# Reading a minibinder interface on ribosomal protein cS23

Our target was the small ribosomal subunit protein cS23 from Euglena myxocylindracea.

Target sequence: MQKFVWKVVCLENKIAICLDQQLADKTSPVTEYFFWPQSDAWDELNKLLESKPWITLSNRIFVLNILTDLINYWDEKKSFDQSDWPLLKEKFPDVVFIYIK

Starting minibinder sequence: SEILDRLLEKIKNAESSLALALVHARLMIVINRLYREKREGEKLTKDEREKLKRVLKEMKKKFREFAKKEGKKNAGMIKDIMKRLKSYKRRLLN

In silico complex, binder last:
């Protein structure tokens, strides 16, 4: 099974999102970063992943469903502050959140 | 409005339950945004309600067709999505 990991950079009034492929203890970039909500990251990531023939449709649906839940949660909160970290890890245990001061 | 029209076209053009599941994932984002654009007590416009009703109806129809065509393949996924579609209708359209 291909294993993919969402990485999310938590910024002021937006999030930057990319997908990595996890190989044992290492990760390899699959995509560059895309921004939400100032850009339509979901649509851009879907199109980019579709263009990669080695990513199965089933895996693309799996990762995009996680992204959907993440984006809808961000839209509810409008920010992912450092104080949100424990809840974010609980809600999205397979997503890597990155803060930049 | 135009986003719902585009979703309806994608639903009609979907060639498998997996392709339709991608459209469903996008629909979840669109529904959430429609819901959040409303102030307390405010309901969907008549146009929004009619378009959303058509989208939900067509998606249910297409998932039923794919369930018959594909047999047991993806049956669990289709069942889960169909339950969610009923929930949207109850919450958003009464």
């Amino acid at each position: 099974m291909q294993k993919f990991v969402w990485k999310v950079v938590c910024l002021e009034n937006k999030i930057a999102i990319c997908l990595d492929q996890q190989l044992a203890d290492k990760t390899s970039p699959v995509t560059e970063y895309f921004f939400w909500p100032q850009s339509d990251a979901w649509d851009e990531l879907n199109k980019l992943l579709e263009s990669k023939p080695w990513i199965t449709l089933s895996n693309r649906i799996f990762v995009l469903n996680i992204l959907t839940d993440l984006i809808n949660y961000w839209d509810e909160k409008k920010s992912f502050d450092q104080s949100d970290w424990p809840l974010l890890k609980e809600k999205f245990p397979d997503v890597v959140f990155i803060y930049i001061k | 409005s135009e986003i719902l029209d585009r979703l309806l076209e994608k639903i009609k053009n979907a060639e498998s339950s997996l392709a339709l599941a991608l459209v469903h994932a996008r629909l979840m984002i669109v529904i959430n945004r429609l819901y959040r654009e409303k102030r307390e007590g405010e309901k969907l416009t008549k146009d929004e309600r009619e378009k959303l009703k058509r989208v939900l109806k067509e998606m249910k129809k297409k998932f039923r067709e794919f369930a018959k065509k594909e047999g047991k393949k993806n049956a669990g996924m289709i069942k889960d999505i169909m339950k969610r579609l009923k929930s949207y209708k109850r919450r958003l359209l009464n």

Every structure here was modelled, and every binding outcome was predicted from those models rather than measured.

## 1. R26I/R33V

Let's begin on the binder's second helix, with the starting design as our template, the best design so far. Its Arg26 formed a salt bridge with the target's Asp40 and lay against Trp42, while binder Arg33 rested on target Trp36.

In the prediction, R26I/R33V greatly weakened binding to the target. The mutant could not be placed with confidence. Short hydrocarbon side chains offer neither arginine's charge nor its reach, which may explain the loss, though we can't divide the blame between the changes.

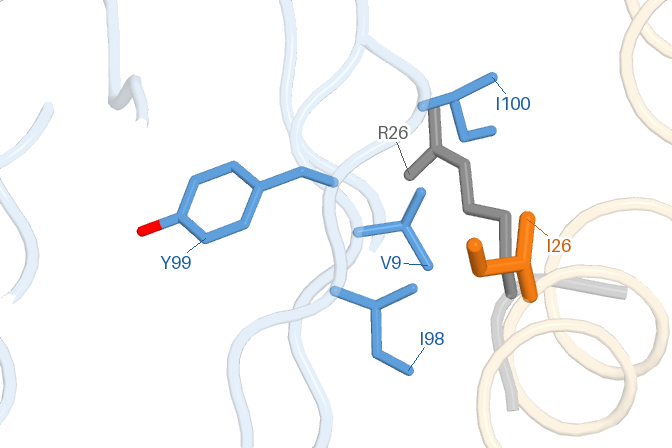
R26I, with the old binder laid onto the new pose: the old side chain is gray, the new one orange, and target Val9, Ile98, Tyr99 and Ile100 blue. Here and below, any dashes link polar atoms that lie close in one sampled model; the text counts only contacts that most of the models share.

## 2. R54K

Over on the binder's third helix, Arg54 had no lasting contact with the target.

The R54K mutant's predicted affinity seemed about the same as the template's, so the change was set aside. Lys54 had no steady partner either. A few contacts shifted elsewhere, but swapping one positive residue for another away from the interface presumably mattered little.

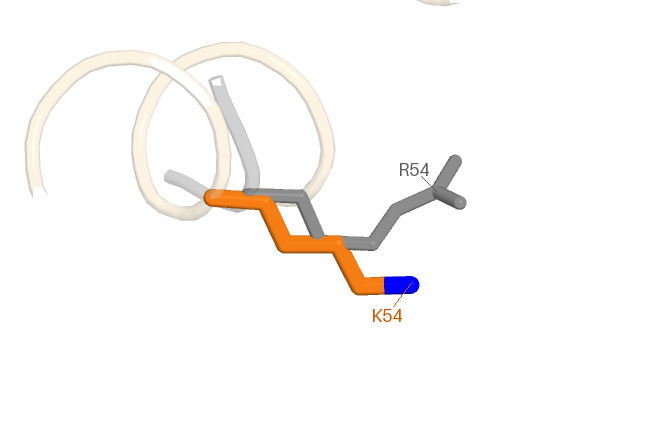
R54K, with no target residue near enough to be drawn.

## 3. R26K/A67E

Here lysine replaced binder Arg26, the partner of target Asp40 and Trp42. Glutamate replaced Ala67, a third-helix binder residue with no steady target contact.

The binder with R26K/A67E was expected to bind more avidly than the template, and it took over that role. Lys26 kept arginine's partners and added a salt bridge to target Asp43, while Glu67 stayed out of contact. Binder Ala25 also gained a backbone hydrogen bond to target Thr68, and binder Ile29 met target Trp36. Lysine's compact charged tip may fit well between the aspartates, but the changes came together, so neither can claim the gain alone.

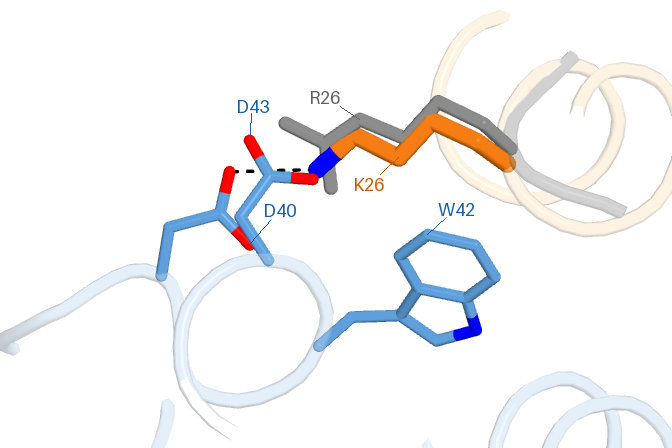
R26K beside target Asp40, Trp42 and Asp43.

## 4. K26R/R54K

Now binder Lys26, which bridged target Asp40 and Asp43 and leaned on Trp42, went back to arginine. The binder's unengaged Arg54 became lysine.

The K26R/R54K mutant probably bound worse, according to the model. Arg26 held Asp40 and Trp42 but missed Asp43, and the binder lost contacts with target Thr68 and Ile71. Since R54K alone had made little difference, position 26 was the likelier cause in this template.

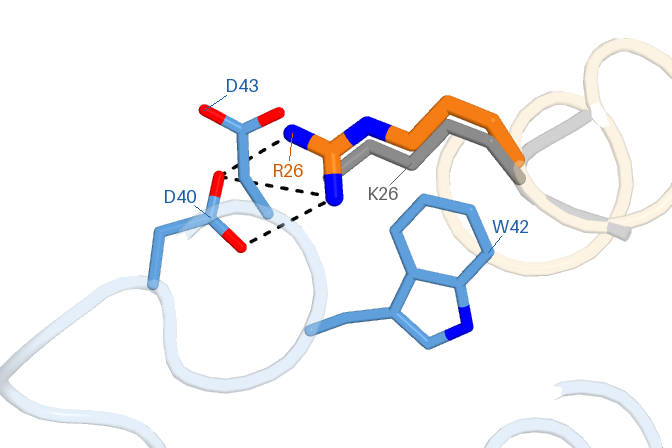
K26R with target Asp40, Trp42 and Asp43.

## 5. A25H/I29F

Consider the middle of the binder's second helix. Ala25 touched target Trp42 and made a backbone hydrogen bond to Thr68, and binder Ile29 nestled among target Trp36, Trp42, Thr68 and Ile71.

With A25H/I29F made, recognition of the target was predicted to deteriorate sharply. No reliable arrangement of the complex emerged. Both changes put rings into closely packed positions, so crowding was a reasonable suspicion.

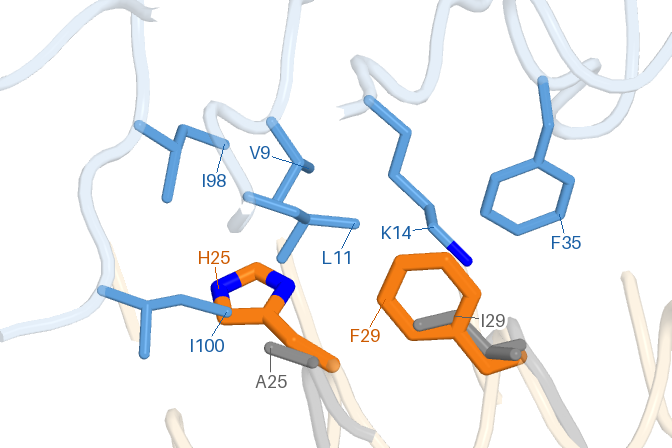
I29F and A25H, with the old binder laid onto the new pose, near target Val9, Leu11, Lys14, Phe35, Ile98 and Ile100.

## 6. L18V/K26F

Toward the start of that helix, binder Leu18 lay against target Leu57 and Ile61. It became valine, while phenylalanine replaced binder Lys26 beside target Asp40, Trp42 and Asp43.

As computed, L18V/K26F severely weakened binding to the target, and the binder's placement became uncertain. Phenylalanine cannot form salt bridges with aspartates, and valine has less reach than leucine. Either could have contributed.

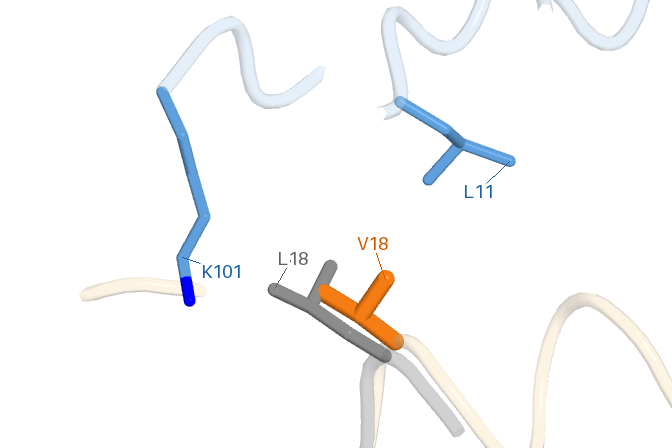
L18V, with the old binder laid onto the new pose, near target Leu11 and Lys101.

## 7. I29F

This mutant changed only binder Ile29, the residue surrounded by target Trp36, Trp42, Thr68 and Ile71.

Its modelled affinity appeared far lower than the template's, and again there was no trustworthy picture of the complex. So I29F needed no help from A25H to do harm. Both isoleucine and phenylalanine are hydrophobic, which suggests that this patch cared about size and shape, and had no room for a broad, rigid ring.

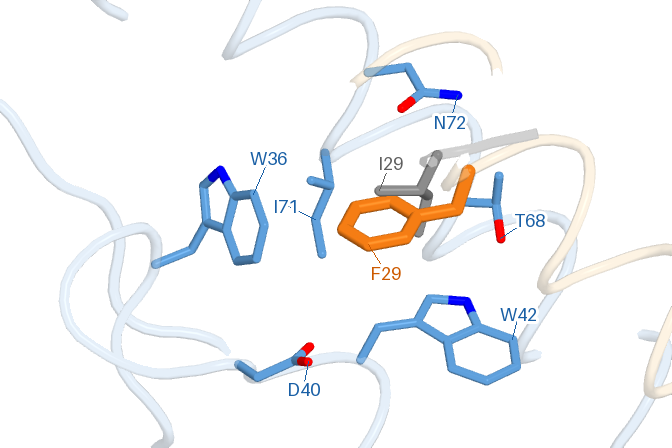
I29F among target Trp36, Asp40, Trp42, Thr68, Ile71 and Asn72.

## 8. L18Q

We return to binder Leu18, resting on target Leu57 and Ile61, and this time exchanged for glutamine.

The binder with L18Q was predicted to hold the target more avidly, and it became the template. Gln18 preserved the packing and added a hydrogen bond to target Ser58. Glutamine has a hydrocarbon stem and a polar end, plausibly a good match for a surface where greasy side chains sit beside a hydroxyl. Whether the hydrogen bond itself mattered, this mutant couldn't tell us.

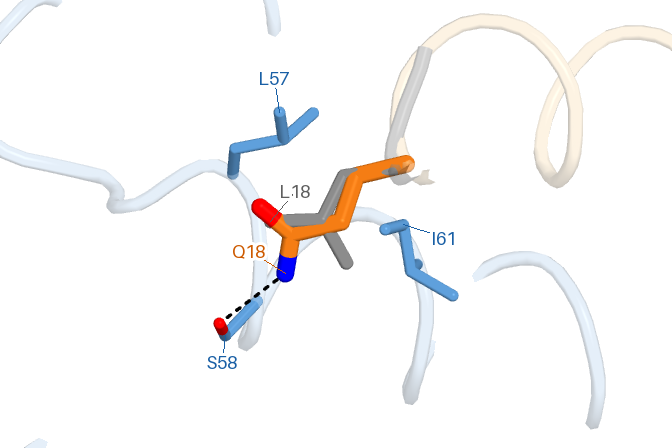
L18Q beside target Leu57, Ser58 and Ile61.

## 9. A19E/M28R

Next, the binder's second helix received charges at Ala19, which only grazed target Leu57, and at Met28, which lay on target Thr68.

The A19E/M28R mutant probably bound far better, going by the prediction, and was carried forward as the template. Glu19 still only brushed Leu57. Arg28 kept the Thr68 packing, hydrogen-bonded to the side chain and backbone of target Asn65, and formed a salt bridge with Asp69, while its own backbone bonded to target Asn72. Arginine can pack much as methionine does while presenting a charged, hydrogen-bonding tip. That made it the likelier source of the gain, although it was not tested alone.

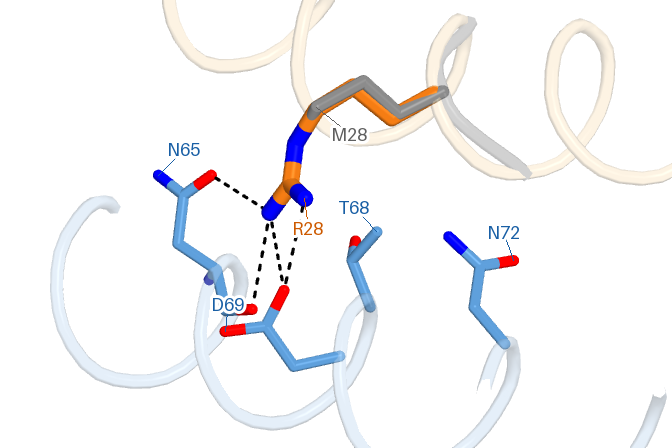
M28R with target Asn65, Thr68, Asp69 and Asn72.

## 10. R28T/N32Y

Threonine then replaced binder Arg28, with its links to target Asn65, Thr68, Asp69 and Asn72. A helical turn along, tyrosine replaced binder Asn32, which touched target Asn72.

Once R28T/N32Y was made, recognition was expected to deteriorate greatly. Thr28 hydrogen-bonded only to Asn72, and Tyr32 lay against that same residue. Binder Gln18 lost its contacts, while binder Arg6 and Lys10 found salt bridges at the target's Asp40 and Asp43 patch. Perhaps the binder shifted without the long arginine to hold it, though the bulky tyrosine could also have pushed it.

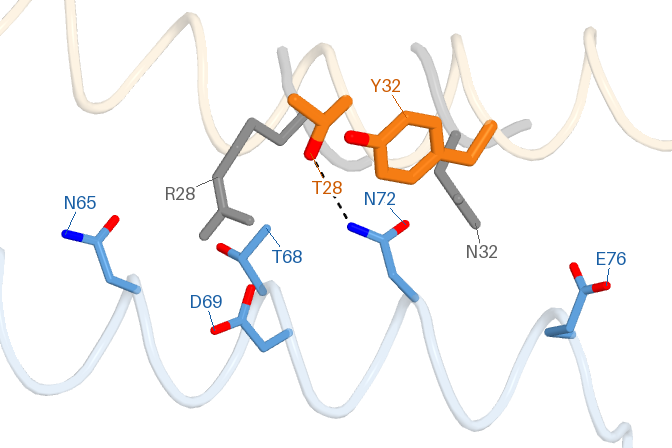
R28T and N32Y with target Asn65, Thr68, Asp69, Asn72 and Glu76.

## 11. A25M/R28H

In the template, binder Ala25 met target Thr68 through a backbone hydrogen bond. It became methionine, and binder Arg28, spanning target Asn65 to Asn72, became histidine.

In the model, A25M/R28H markedly weakened binding to the target. Met25 spread across target Trp42, Ile61, Leu64, Asn65 and Thr68, but His28 scarcely reached Thr68 and Asn72, and binder Leu22 came off target Leu57 and Arg60. Notice that extra packing at one position guaranteed nothing. It may have failed to repay the loss of arginine's network, or it may have wedged the surfaces apart.

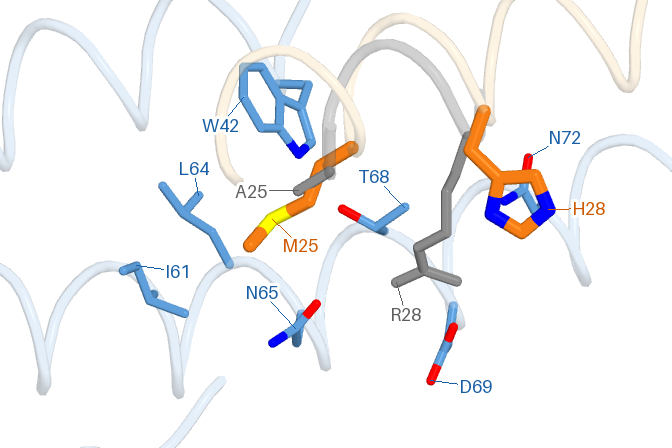
A25M and R28H with target Trp42, Ile61, Leu64, Asn65, Thr68, Asp69 and Asn72.

## 12. K26L/R28H

This mutant changed binder Lys26, paired with target Asp40 and Asp43, together with binder Arg28, paired with target Asp69.

The computed affinity of K26L/R28H seemed far below the template's. No dependable binding position was found. Leucine is uncharged and histidine is mostly so at neutral pH, so both acidic patches were presumably left without a positive partner.

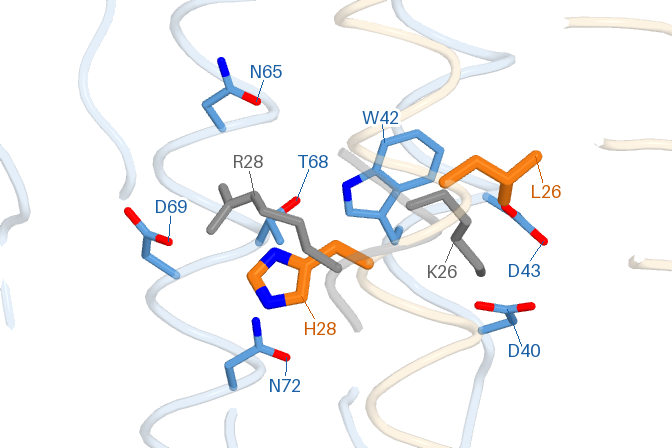
R28H and K26L with target Asp40, Trp42, Asp43, Asn65, Thr68, Asp69 and Asn72.

## 13. K26Y/R36A

Tyrosine took the place of binder Lys26 at target Asp40, Trp42 and Asp43. Alanine replaced binder Arg36, which lay on target Asp75 and formed a salt bridge with Glu76, close to the like charge of target Lys78.

The binder with K26Y/R36A was expected to bind much less avidly than the template. Tyr26 touched Asp40 and Trp42 and hydrogen-bonded to Asp40, but the salt bridges were gone. Ala36 had no steady partner, and binder Arg39 also let go of Glu76. Lost charge pairing in both regions was a plausible cause.

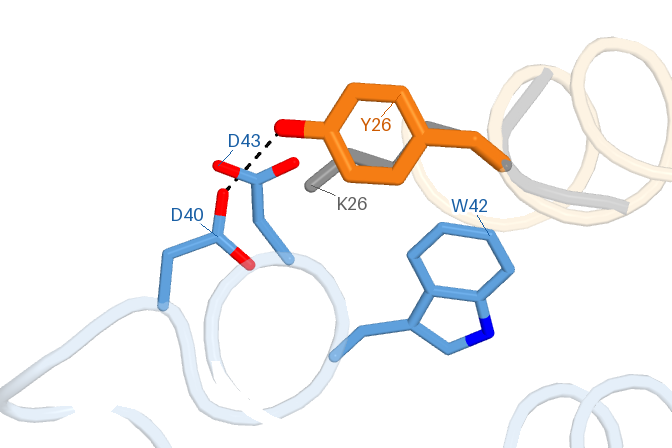
K26Y beside target Asp40, Trp42 and Asp43.

## 14. R39N

Near the end of the binder's second helix, Arg39 made a salt bridge with target Glu76.

The R39N mutant probably bound about equally well, by the prediction, and the template stayed. Asn39 made no lasting contact, so that bridge looked dispensable. It may have been exposed to water, where ion pairs often contribute little, and binder Arg36 was still there to pair with Glu76.

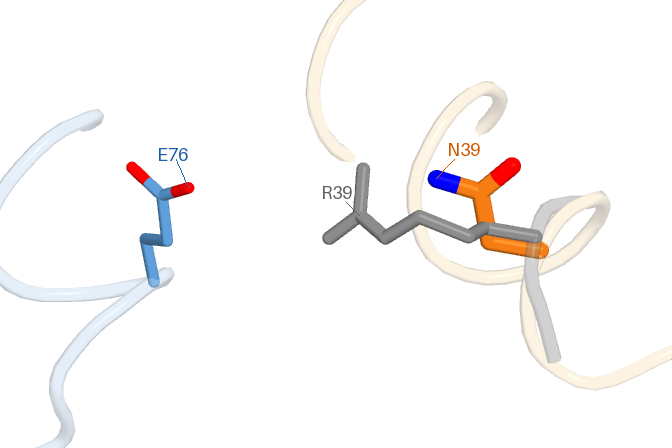
R39N near target Glu76.

## 15. K26R

Here arginine returned to binder position 26 as a lone change, replacing the lysine that engaged target Asp40, Trp42 and Asp43.

With K26R made, recognition was predicted to continue essentially unaltered, and lysine was retained. Arg26 again missed Asp43, while binder Arg6 gained a salt bridge to Asp40 and binder Ala25 touched Trp42. Compare mutant 4, where the same swap accompanied a loss. These new contacts, or the changes adopted since, may have cushioned it. Any advantage of lysine over arginine apparently depended on context.

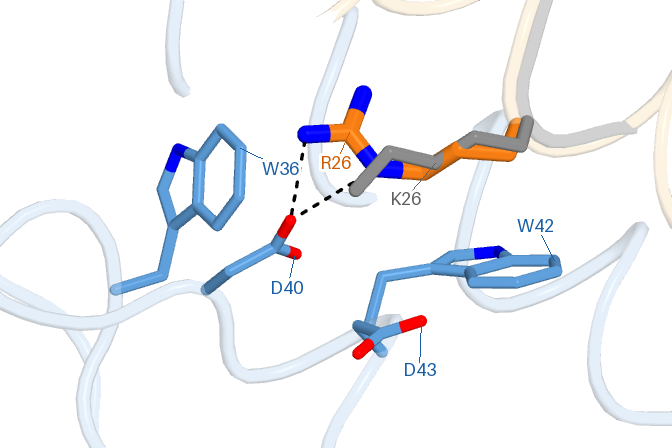
K26R with target Trp36, Asp40, Trp42 and Asp43.

## 16. R36H

Now take binder Arg36 by itself, lying on target Asp75, paired with Glu76 and close to Lys78.

As modelled, R36H left binding to the target about as it was, and was not adopted. His36 only skimmed Glu76. Losing an attraction may have been offset by easing the repulsion from Lys78, or binder Arg39 may have been partner enough for Glu76.

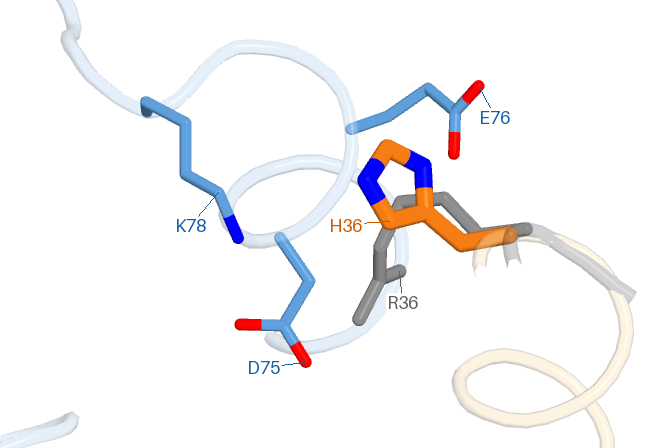
R36H beside target Asp75, Glu76 and Lys78.

## 17. Q18E

Binder Gln18 rested on target Leu57 and Ile61 and hydrogen-bonded to Ser58. Glutamate gave it a negative charge with nearly the same shape.

The Q18E mutant's predicted affinity appeared to match the template's, so glutamine stayed. Glu18 kept the packing without the hydrogen bond. That tells us something about mutant 8: the bond to Ser58 was probably not essential, and the position may simply have preferred a packing stem with a water-friendly end.

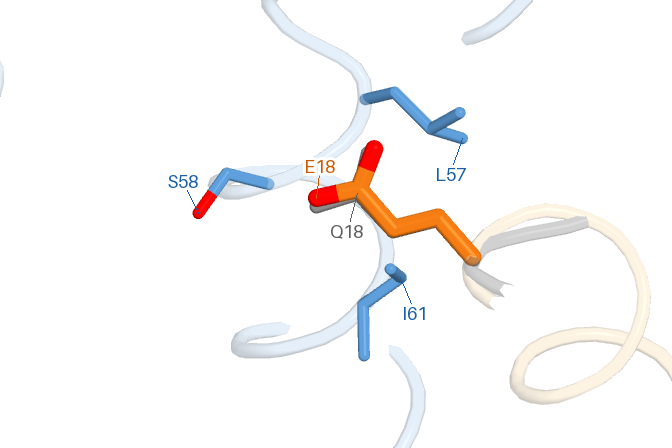
Q18E with target Leu57, Ser58 and Ile61.

## 18. Q18L/R28T

Binder Gln18, at target Leu57, Ser58 and Ile61, reverted to leucine. Threonine replaced binder Arg28 at target Asn65, Thr68, Asp69 and Asn72.

The binder with Q18L/R28T was computed to bind far less avidly than the template. Leu18 still packed but lost Ser58, Thr28 bonded only to Asn72, and binder Leu22 slipped off target Leu57 and Arg60. Undoing L18Q likely cost something. Still, every mutant that replaced Arg28 fell steeply despite keeping binder Glu19, which pointed to the arginine, even though each carried another change.

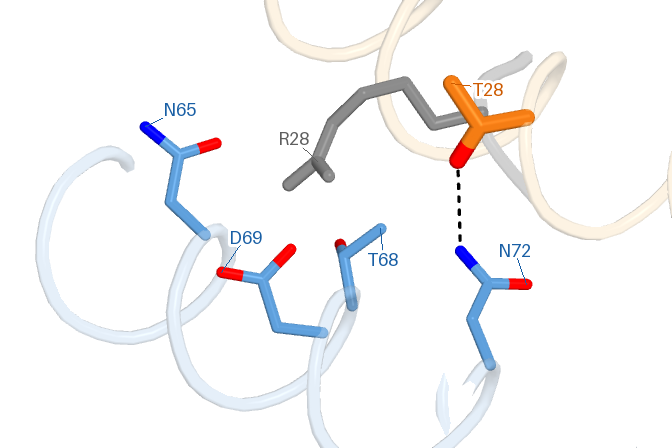
R28T with target Asn65, Thr68, Asp69 and Asn72.

## 19. N32H/R36N

Histidine replaced binder Asn32, which touched target Asn72, and asparagine replaced binder Arg36, the partner of target Asp75 and Glu76.

The N32H/R36N mutant probably bound worse, in the model's estimate, and was dropped. His32 touched Asn72 and Glu76 and hydrogen-bonded to the latter, and binder Arg33 gained a salt bridge to Asp75. But Asn36 hardly reached Glu76, and binder Arg39 lost its bridge there too. Perhaps Glu76 could spare either arginine but not both, although the histidine might also have been responsible.

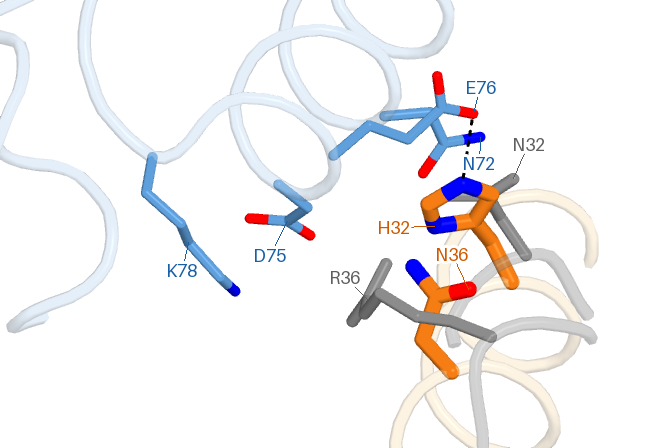
N32H and R36N with target Asn72, Asp75, Glu76 and Lys78.

## What this target wants from a binder

The best design overall was mutant 9, which carried L18Q/A19E/R26K/M28R/A67E and was predicted to bind far better than the start.

Final binder sequence: SEILDRLLEKIKNAESSQELALVHAKLRIVINRLYREKREGEKLTKDEREKLKRVLKEMKKKFREFEKKEGKKNAGMIKDIMKRLKSYKRRLLN

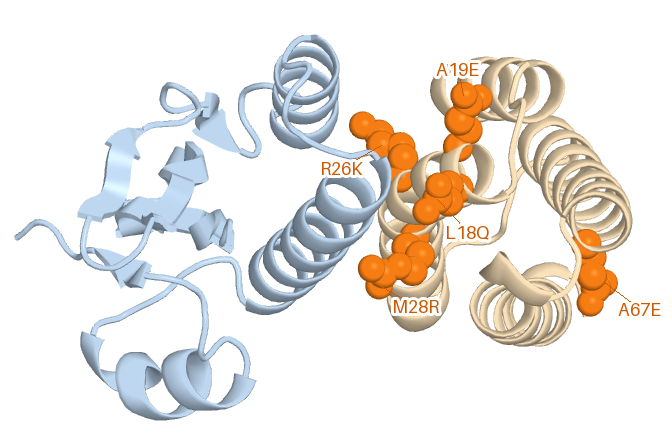
The whole final complex, with the target pale blue, the binder pale orange and the side chains that differ from the start as orange spheres.

The predictions favored a binding helix with a snug hydrophobic center flanked by positive charges. In the center, binder Ile29 sat among target Trp36, Trp42, Thr68 and Ile71, with the binder's small Ala25 a turn away. Binder Leu22, which was never varied, covered target Leu57, Arg60, Ile61 and Leu64.

On one flank, they favored lysine at binder position 26, facing target Asp40 and Asp43, with arginine about as good in the final template. On the other, they favored arginine at position 28, long enough to reach target Asn65 and Asp69. Binder position 18 did best with glutamine or glutamate. The binder's Arg36 and Arg39 could each be replaced singly, though keeping a positive partner for target Glu76 looked prudent, and its Glu19 and Glu67 had no demonstrated role of their own.

As for what to avoid, the clearest predicted penalty was for phenylalanine at binder position 29. The paired changes also argued against bulk at 25, uncharged residues at 26, and shorter, neutral side chains at 28.